The starting design was a helical minibinder of 67 residues, modelled against a CENP-V/GFA domain-containing protein from Geminigeraceae.

Target sequence: MSSYSCICGKVKVEYSGNPMFVAYCHCVECRKTCAAPYFHGSGFPKDNVKIVNGESTGSFAAKQMPRHFCKDCGTYVYGNAGEFYVLPCGLMDKPPAAQFHIWTSEKAIPVLPEDGLPRFEQGPK

Starting binder sequence: QFLLESENPRVEAAAIFMMLGLKASSEDFRELRKLNEEVQRTGSEEAYRAFLKVAREIEAKIRRRQQ

Predicted complex (target, then binder):
């Protein structure tokens, strides 16, 4: 059992098991959501995740999935992809290693590092 | 397009599952999840081929919805 919280501690996310996937996403939506040049995220099936004090989140509809943040401190805490949540790895004490890059066609950084990971120019078809 | 053979079945299955899981129905997601869990557990080519067969069927369903 692992967990993280928003900056103010009000919203907590508890998660278990292995992630479905772990990715660096370069899409514009993820970059804007996190105000970062790319997003390190991991998917977990909903039954492996518990949102504690989820009533303290606000949400907004985004093109890829609804995104949830703490209403008090603004921390982005998870994306709701329907059957699974996408959890921001930057909030984890021990973030899992990324397995691949996606949406590299939208990358903000001019040259991706030579990290040996597979690169996909596009998202879902 | 999915790879037919993979030197890293766990990575390839995870990438495919992420892409399809965003658009799959609940029933298709549950089926693909079980197959992906077997790939992640074993790393075997056999598990990957079983996963890929179902992934291709799900992808075809998604494409028909987009017509």
């Amino acid at each position: 059992m692992s967990s993280y919280s928003c900056i103010c501690g009000k919203v907590k996310v508890e998660y278990s098991g292995n992630p479905m996937f772990v990715a660096y996403c370069h899409c514009v939506e993820c970059r804007k959501t996190c105000a970062a040049p790319y997003f390190h995220g991991s998917g977990f099936p909903k039954d492996n995740v518990k949102i504690v004090n989820g009533e303290s989140t606000g949400s907004f509809a985004a093109k890829q999935m609804p995104r949830h943040f703490c209403k008090d401190c603004g921390t982005y805490v998870y994306g709701n992809a329907g059957e699974f949540y996408v959890l921001p790895c930057g909030l984890m004490d021990k973030p899992p290693a990324a397995q691949f890059h996606i949406w590299t066609s939208e990358k903000a950084i001019p040259v991706l590092p030579e990290d040996g990971l597979p690169r996909f120019e596009q998202g879902p078809k | 397009q999915f790879l037919l053979e993979s030197e890293n079945p766990r990575v390839e299955a995870a990438a495919i599952f992420m892409m399809l899981g965003l658009k799959a129905s609940s029933e298709d997601f549950r089926e693909l999840r079980k197959l992906n869990e077997e790939v992640q557990r074993t790393g075997s080519e056999e598990a990957y081929r079983a996963f890929l067969k179902v992934a291709r069927e799900i992808e075809a369903k998604i494409r028909r919805r987009q017509q």

The binder's first helix lay across a largely hydrophobic surface. Its Ala14, Ala15 and Met18 covered the target's Phe21, Phe100, Ile102 and Phe120, while its Val11, Phe17, Met19 and Leu22 met target Pro118, Met20, Pro124 and Phe84, respectively. From the second helix, Ser26 hydrogen-bonded to target Glu83, Phe29 rested against target Met20, Glu83 and Phe84, and Arg33 lay along target Pro45 and formed a salt bridge with target Asp47.

All structures and outcomes here were computed, and no affinity was measured. Each mutant was built on, and compared with, the best design so far, termed the baseline.

The first mutant changed leucine 3 to asparagine, methionine 18 to leucine and glycine 21 to valine, and predicted binding was stronger. Leu18 kept target Phe21 and Phe100 and exchanged Ile102 for Pro124. Val21 packed against target Phe84, which glycine had only grazed, perhaps filling a gap. Loop position 3 stayed off the interface, and binder Gln40 gained a hydrogen bond to target Gln99. All three mutations entered the baseline.

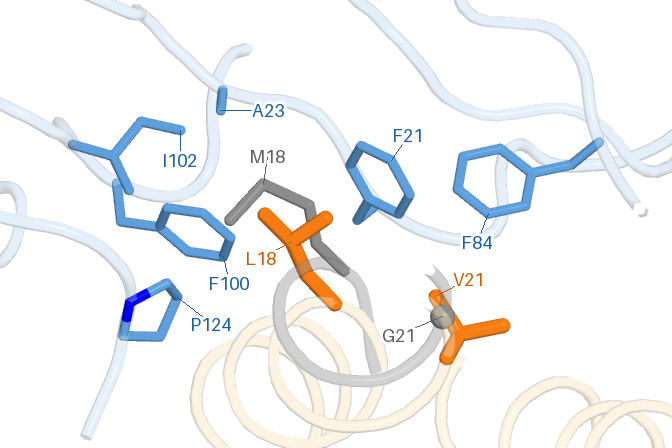
Methionine 18 to leucine and glycine 21 to valine near target Phe21, Phe84 and Phe100, with old side chains gray, new ones orange and target residues blue. Throughout, dashed lines are the polar contacts of just the one model drawn; the discussion ignores those that don't recur across predictions.

Mutating phenylalanine 17 to asparagine and phenylalanine 29 to alanine was predicted to be highly damaging. No reliable pose emerged. Both rings had lain against target Met20, and Phe29 also against Glu83 and Phe84, so the loss of hydrophobic cover was a likely cause.

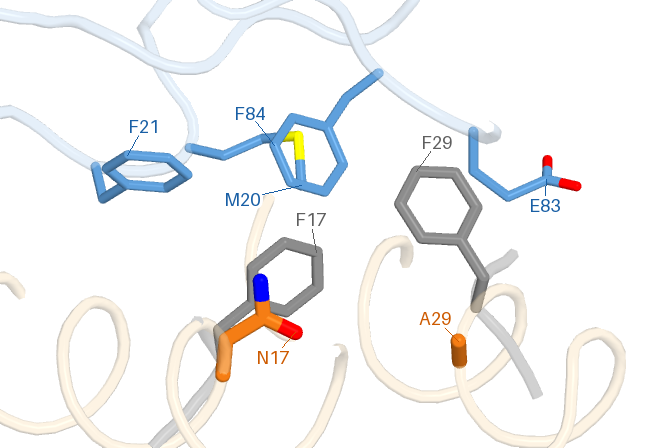
Phenylalanine 17 to asparagine and phenylalanine 29 to alanine, with target Met20, Glu83 and Phe84.

With leucine 18 to proline, valine 21 to isoleucine and arginine 33 to glycine, predicted affinity was far lower. The binder could not be placed with confidence. Proline may have distorted the first helix where it met target Phe21 and Phe100, and glycine could not pair with target Asp47.

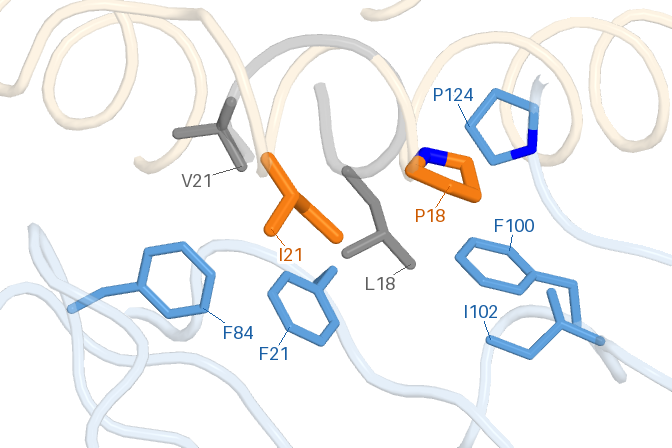
Leucine 18 to proline and valine 21 to isoleucine, with target Phe21, Phe84 and Phe100.

Predicted binding was weaker for alanine 14 to glycine with arginine 33 to tyrosine. Gly14 only skimmed target Phe21, where alanine had packed. Tyr33 contacted target Met20 and Pro45 and hydrogen-bonded to Asn48, and binder Arg10 gained a backbone hydrogen bond to target Gln99, but the salt bridge was gone.

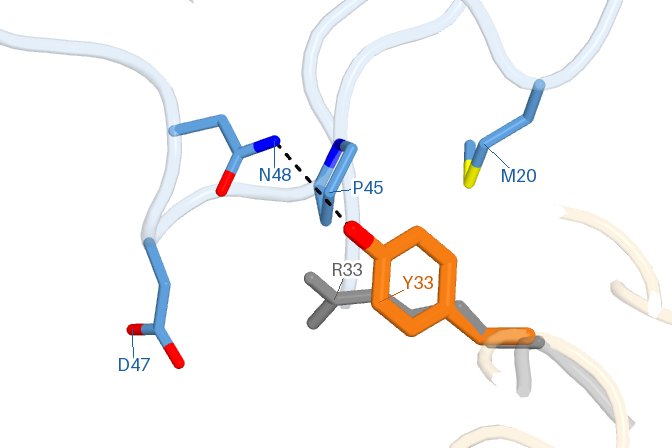
Arginine 33 to tyrosine, with target Met20, Pro45, Asp47 and Asn48.

The combination of alanine 15 to glycine and asparagine 36 to glycine was predicted to be strongly deleterious. Position 15 gave up its packing on target Phe100, Phe120 and Pro124, and position 36 its hydrogen bond to the backbone of target Met20. Binder Val11, Met19 and Phe29 also lost contacts, possibly because glycine loosened both helices.

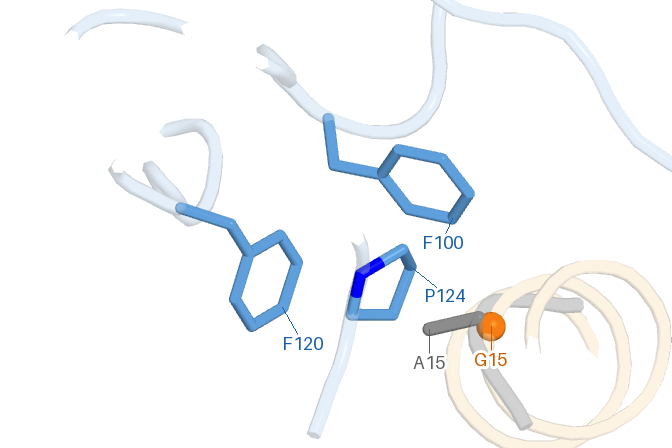
Alanine 15 to glycine, with target Phe100, Phe120 and Pro124.

Changing leucine 18 to valine and leucine 22 to alanine gave much weaker predicted binding. Val18 retained leucine's partners, whereas Ala22 scarcely reached target Phe84. The shorter side chains may have filled the interface less well, and valine is also a poorer helix former.

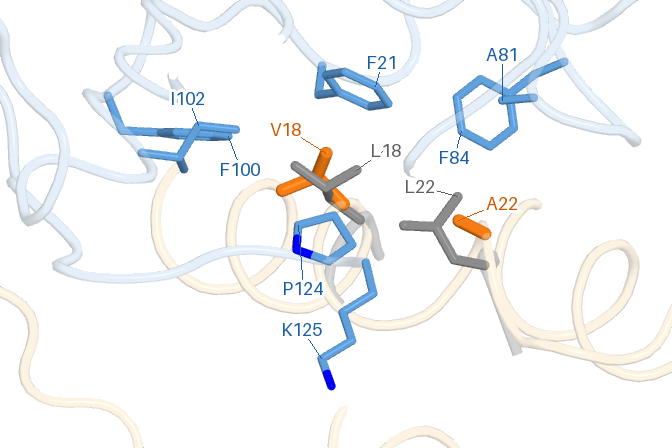
Leucine 18 to valine and leucine 22 to alanine, with target Phe21, Phe84 and Phe100.

A mutant carrying alanine 14 to lysine, phenylalanine 17 to glutamine and arginine 33 to serine had far lower predicted affinity. Its placement was uncertain. Charged and polar groups had replaced the hydrophobic partners of target Phe21 and Met20, and serine could not supply the salt bridge.

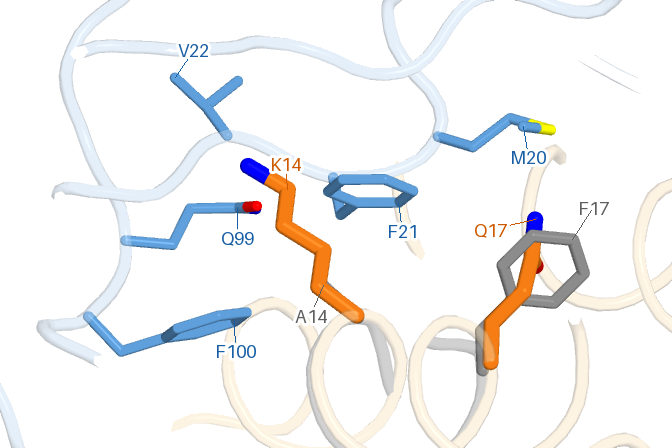
Alanine 14 to lysine and phenylalanine 17 to glutamine, laid onto the baseline pose beside target Met20 and Phe21.

Together, alanine 14 to serine, serine 26 to proline and arginine 33 to phenylalanine were predicted to be severely damaging. The binder adopted a different pose, with Ser14 on target Phe100 and Phe33 on target Glu83. Both the hydrogen bond from position 26 and the salt bridge from position 33 disappeared, and these may have helped orient the second helix.

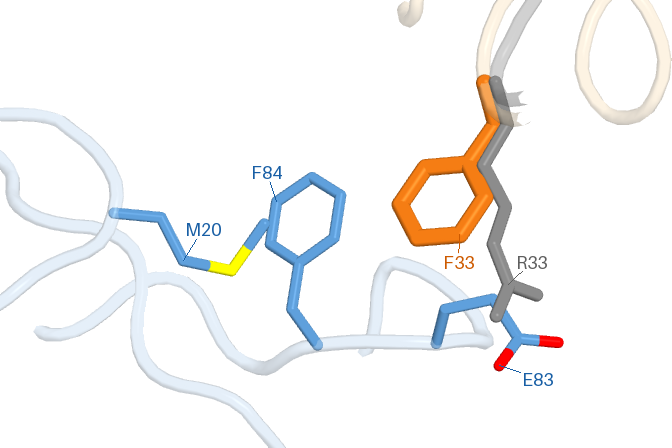
Arginine 33 to phenylalanine near target Met20, Glu83 and Phe84, with the old binder laid onto the new pose.

Predicted affinity fell sharply with leucine 18 to tryptophan and arginine 33 to isoleucine. Trp18 spread over target Ile102, Phe120 and Gly123 but left Phe21, and Ile33 offered packing without charge. Despite new contacts elsewhere, binder Val11, Ala15 and Ser26 each lost a partner, suggesting that the bulky ring may have disturbed the fit.

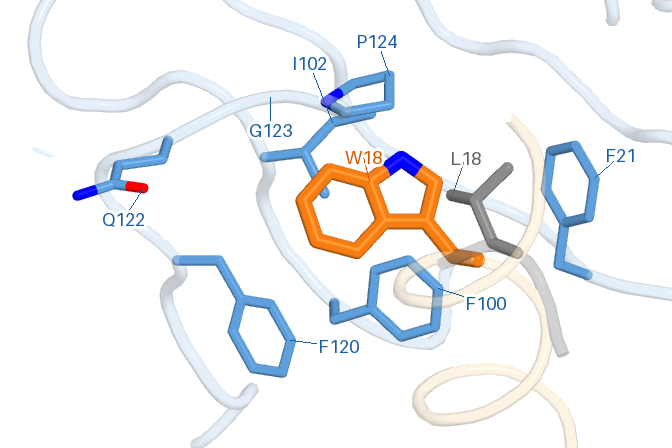
Leucine 18 to tryptophan, with target Phe21, Phe100, Ile102 and Phe120.

For valine 21 to arginine, serine 26 to leucine and glutamate 37 to alanine, predicted binding was far weaker. No dependable pose was found. A long, charged side chain had replaced the valine against target Phe84, and leucine could not reproduce serine's hydrogen bond to target Glu83. Glu37 had merely brushed target Pro45.

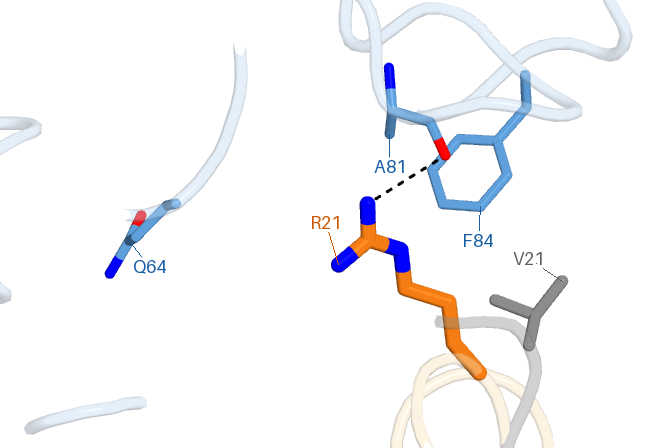
Valine 21 to arginine, with target Gln64, Ala81 and Phe84.

Pairing arginine 10 to asparagine with arginine 33 to methionine was predicted to be deleterious. Position 10 remained marginal beside target Gln99. Met33 lay against target Met20 and Pro45 but could not pair with Asp47, and binder Ser26 lost its hydrogen bond. A long hydrophobic chain apparently did not substitute for the charge.

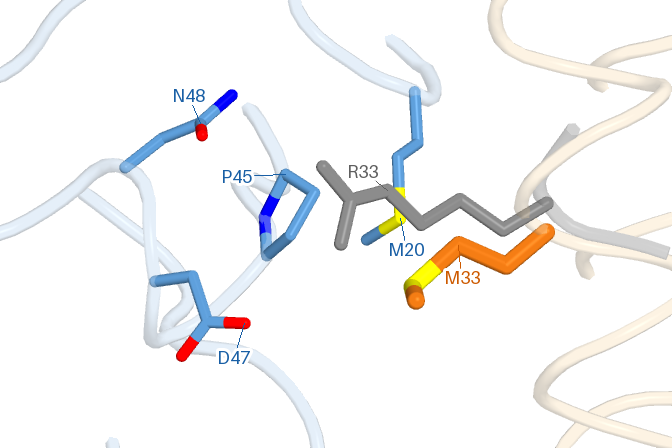
Arginine 33 to methionine, with target Met20, Pro45 and Asp47.

Alanine 15 to glutamate, leucine 22 to phenylalanine and glutamate 37 to arginine jointly made predicted affinity much lower. The model gave no trustworthy pose. Burying a carboxylate against target Phe100 and Phe120 would probably be costly, although the other mutations may have contributed.

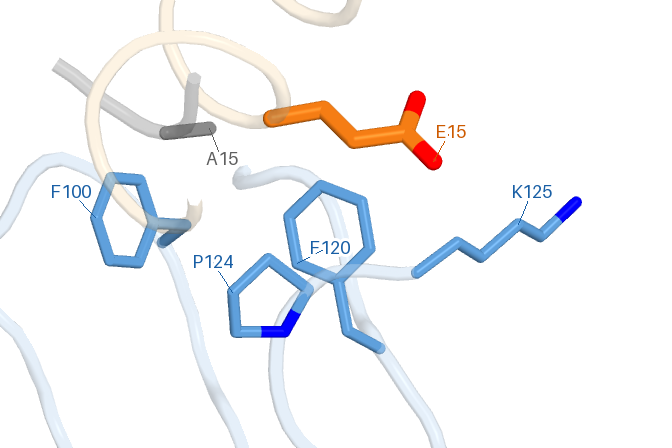
Alanine 15 to glutamate, with target Phe100, Phe120 and Pro124.

The mutant with alanine 14 to tyrosine and phenylalanine 17 to isoleucine was predicted to bind far more weakly. It too lacked a convincing pose. Tyrosine may have been too large for the space beside target Phe21, and isoleucine may have covered target Met20 less well than a ring.

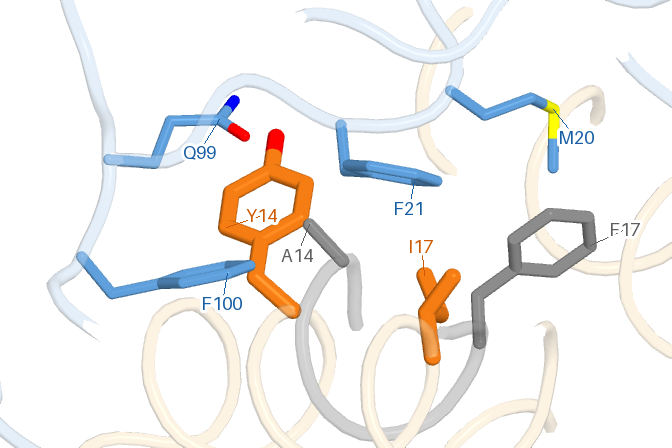
Alanine 14 to tyrosine and phenylalanine 17 to isoleucine, with target Met20 and Phe21.

Changing arginine 10 to lysine and methionine 19 to glutamine was predicted to be beneficial. Lys10 stayed at the fringe of target Gln99, and Gln19 lay against target Pro124 and Lys125 as methionine had, so the contacts did not explain the gain. Both mutations were carried forward.

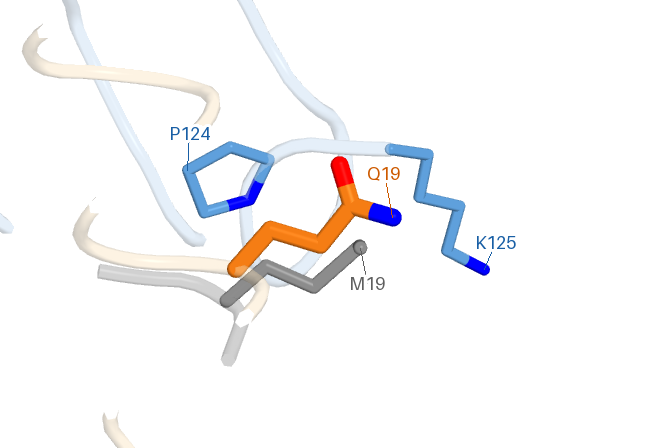
Methionine 19 to glutamine, with target Pro124 and Lys125.

Predicted affinity was higher with alanine 15 to isoleucine, alanine 24 to methionine and arginine 65 to alanine. Ile15 kept target Phe100 and Phe120 and extended to Pro118 and Pro124, while binder Gln40 picked up target Asn18. Positions 24 and 65 made no lasting target contact, so fuller hydrophobic packing at 15 was a plausible, though not isolated, cause. This mutant became the baseline.

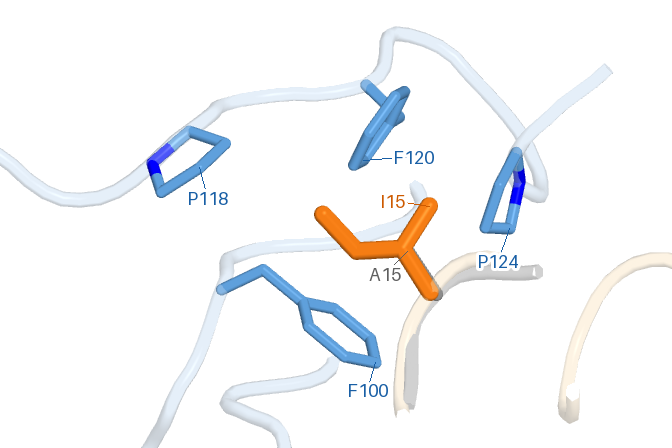
Alanine 15 to isoleucine, with target Phe100, Pro118, Phe120 and Pro124.

Valine 11 to threonine, leucine 22 to serine and arginine 33 to phenylalanine gave weaker predicted binding. Thr11 retained target Gln99 and Pro118, and Ser22 lost what was by now only a slight contact with target Phe84. Phe33 settled against target Met20 and Pro45, leaving the missing salt bridge as the clearest change.

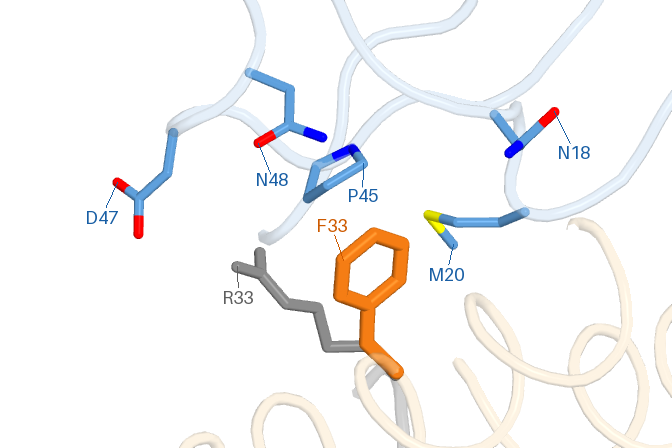
Arginine 33 to phenylalanine, with target Met20, Pro45 and Asp47.

Combining valine 11 to threonine and leucine 22 to serine with alanine 14 to glycine was predicted to be very damaging. The pose shifted, Thr11 left the target and Gly14 lost target Phe21. Binder Ile15 and Gln19 withdrew from target Pro124 and Lys125, respectively. Since Thr11 and Ser22 had not moved the previous mutant, the methyl group of Ala14 probably helped seat the helix.

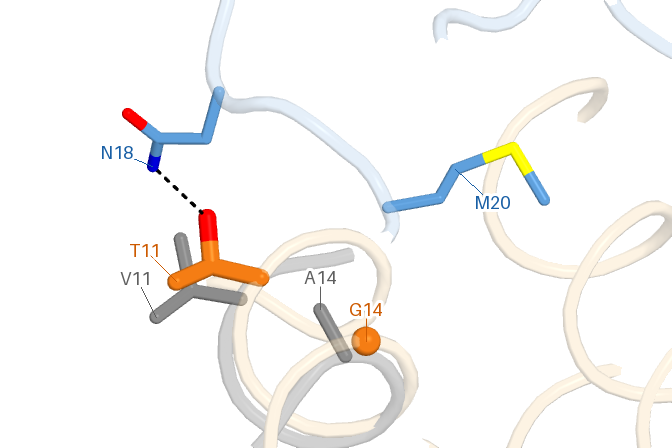
Valine 11 to threonine and alanine 14 to glycine near target Asn18 and Met20, with the old binder laid onto the new pose.

With lysine 23 to aspartate and arginine 33 to phenylalanine, predicted binding was much weaker. Asp23 formed a salt bridge with target Lys125, where lysine had made no stable contact. This apparently did not offset the loss of the bridge to target Asp47 and of binder Ile15's contact with target Pro124.

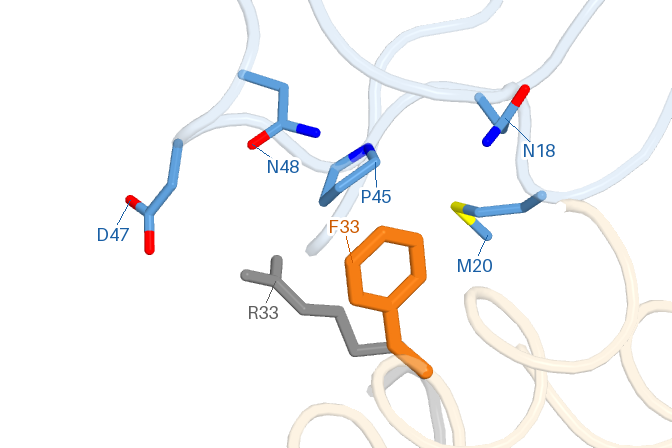
Arginine 33 to phenylalanine, with target Pro45, Asp47 and Asn48.

The best design overall was the baseline that introduced Ile15, which also carried Asn3, Lys10, Leu18, Gln19, Val21, Met24 and Ala65. Its interface was modelled with confidence, and its predicted binding was far stronger than that of the starting design.

Final binder sequence: QFNLESENPKVEAAIIFLQLVLKMSSEDFRELRKLNEEVQRTGSEEAYRAFLKVAREIEAKIRRAQQ

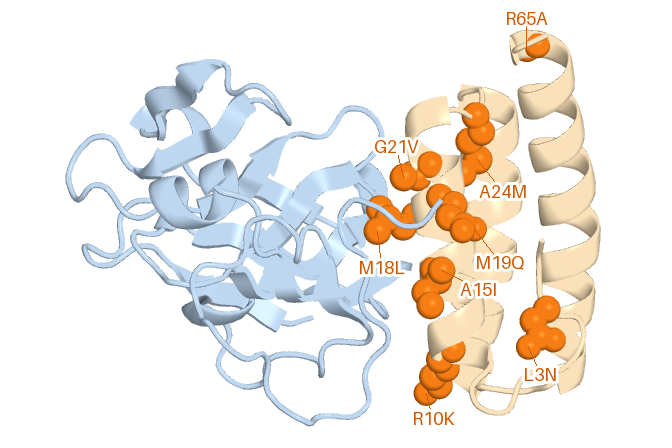
The final complex, with the target pale blue, the binder pale orange and side chains that differ from the start as orange spheres.

Because mutations were always made in groups, preferences at single positions remained inferences. The predictions favored medium-sized aliphatic side chains along the binder's first helix: isoleucine at 15 and leucine at 18 against the target surface around Phe100 and Pro124, valine at 11 against target Pro118, and valine at 21 against target Phe84. They also favored a small alanine at 14 beside target Phe21 and aromatic rings at 17 and 29 around target Met20.

Polar contacts bordered this core, with binder Ser26 and Gln40 bonded to target Glu83 and Gln99, and binder Asn36 and Gln19 to the backbone of target Met20 and Lys125. Arginine was favored at 33, opposite target Asp47, since every mutant lacking it had lower predicted affinity. The predictions argued against glycine or proline in the contacting helices, charges at 14, 15 or 21, and large rings at 14 or 18.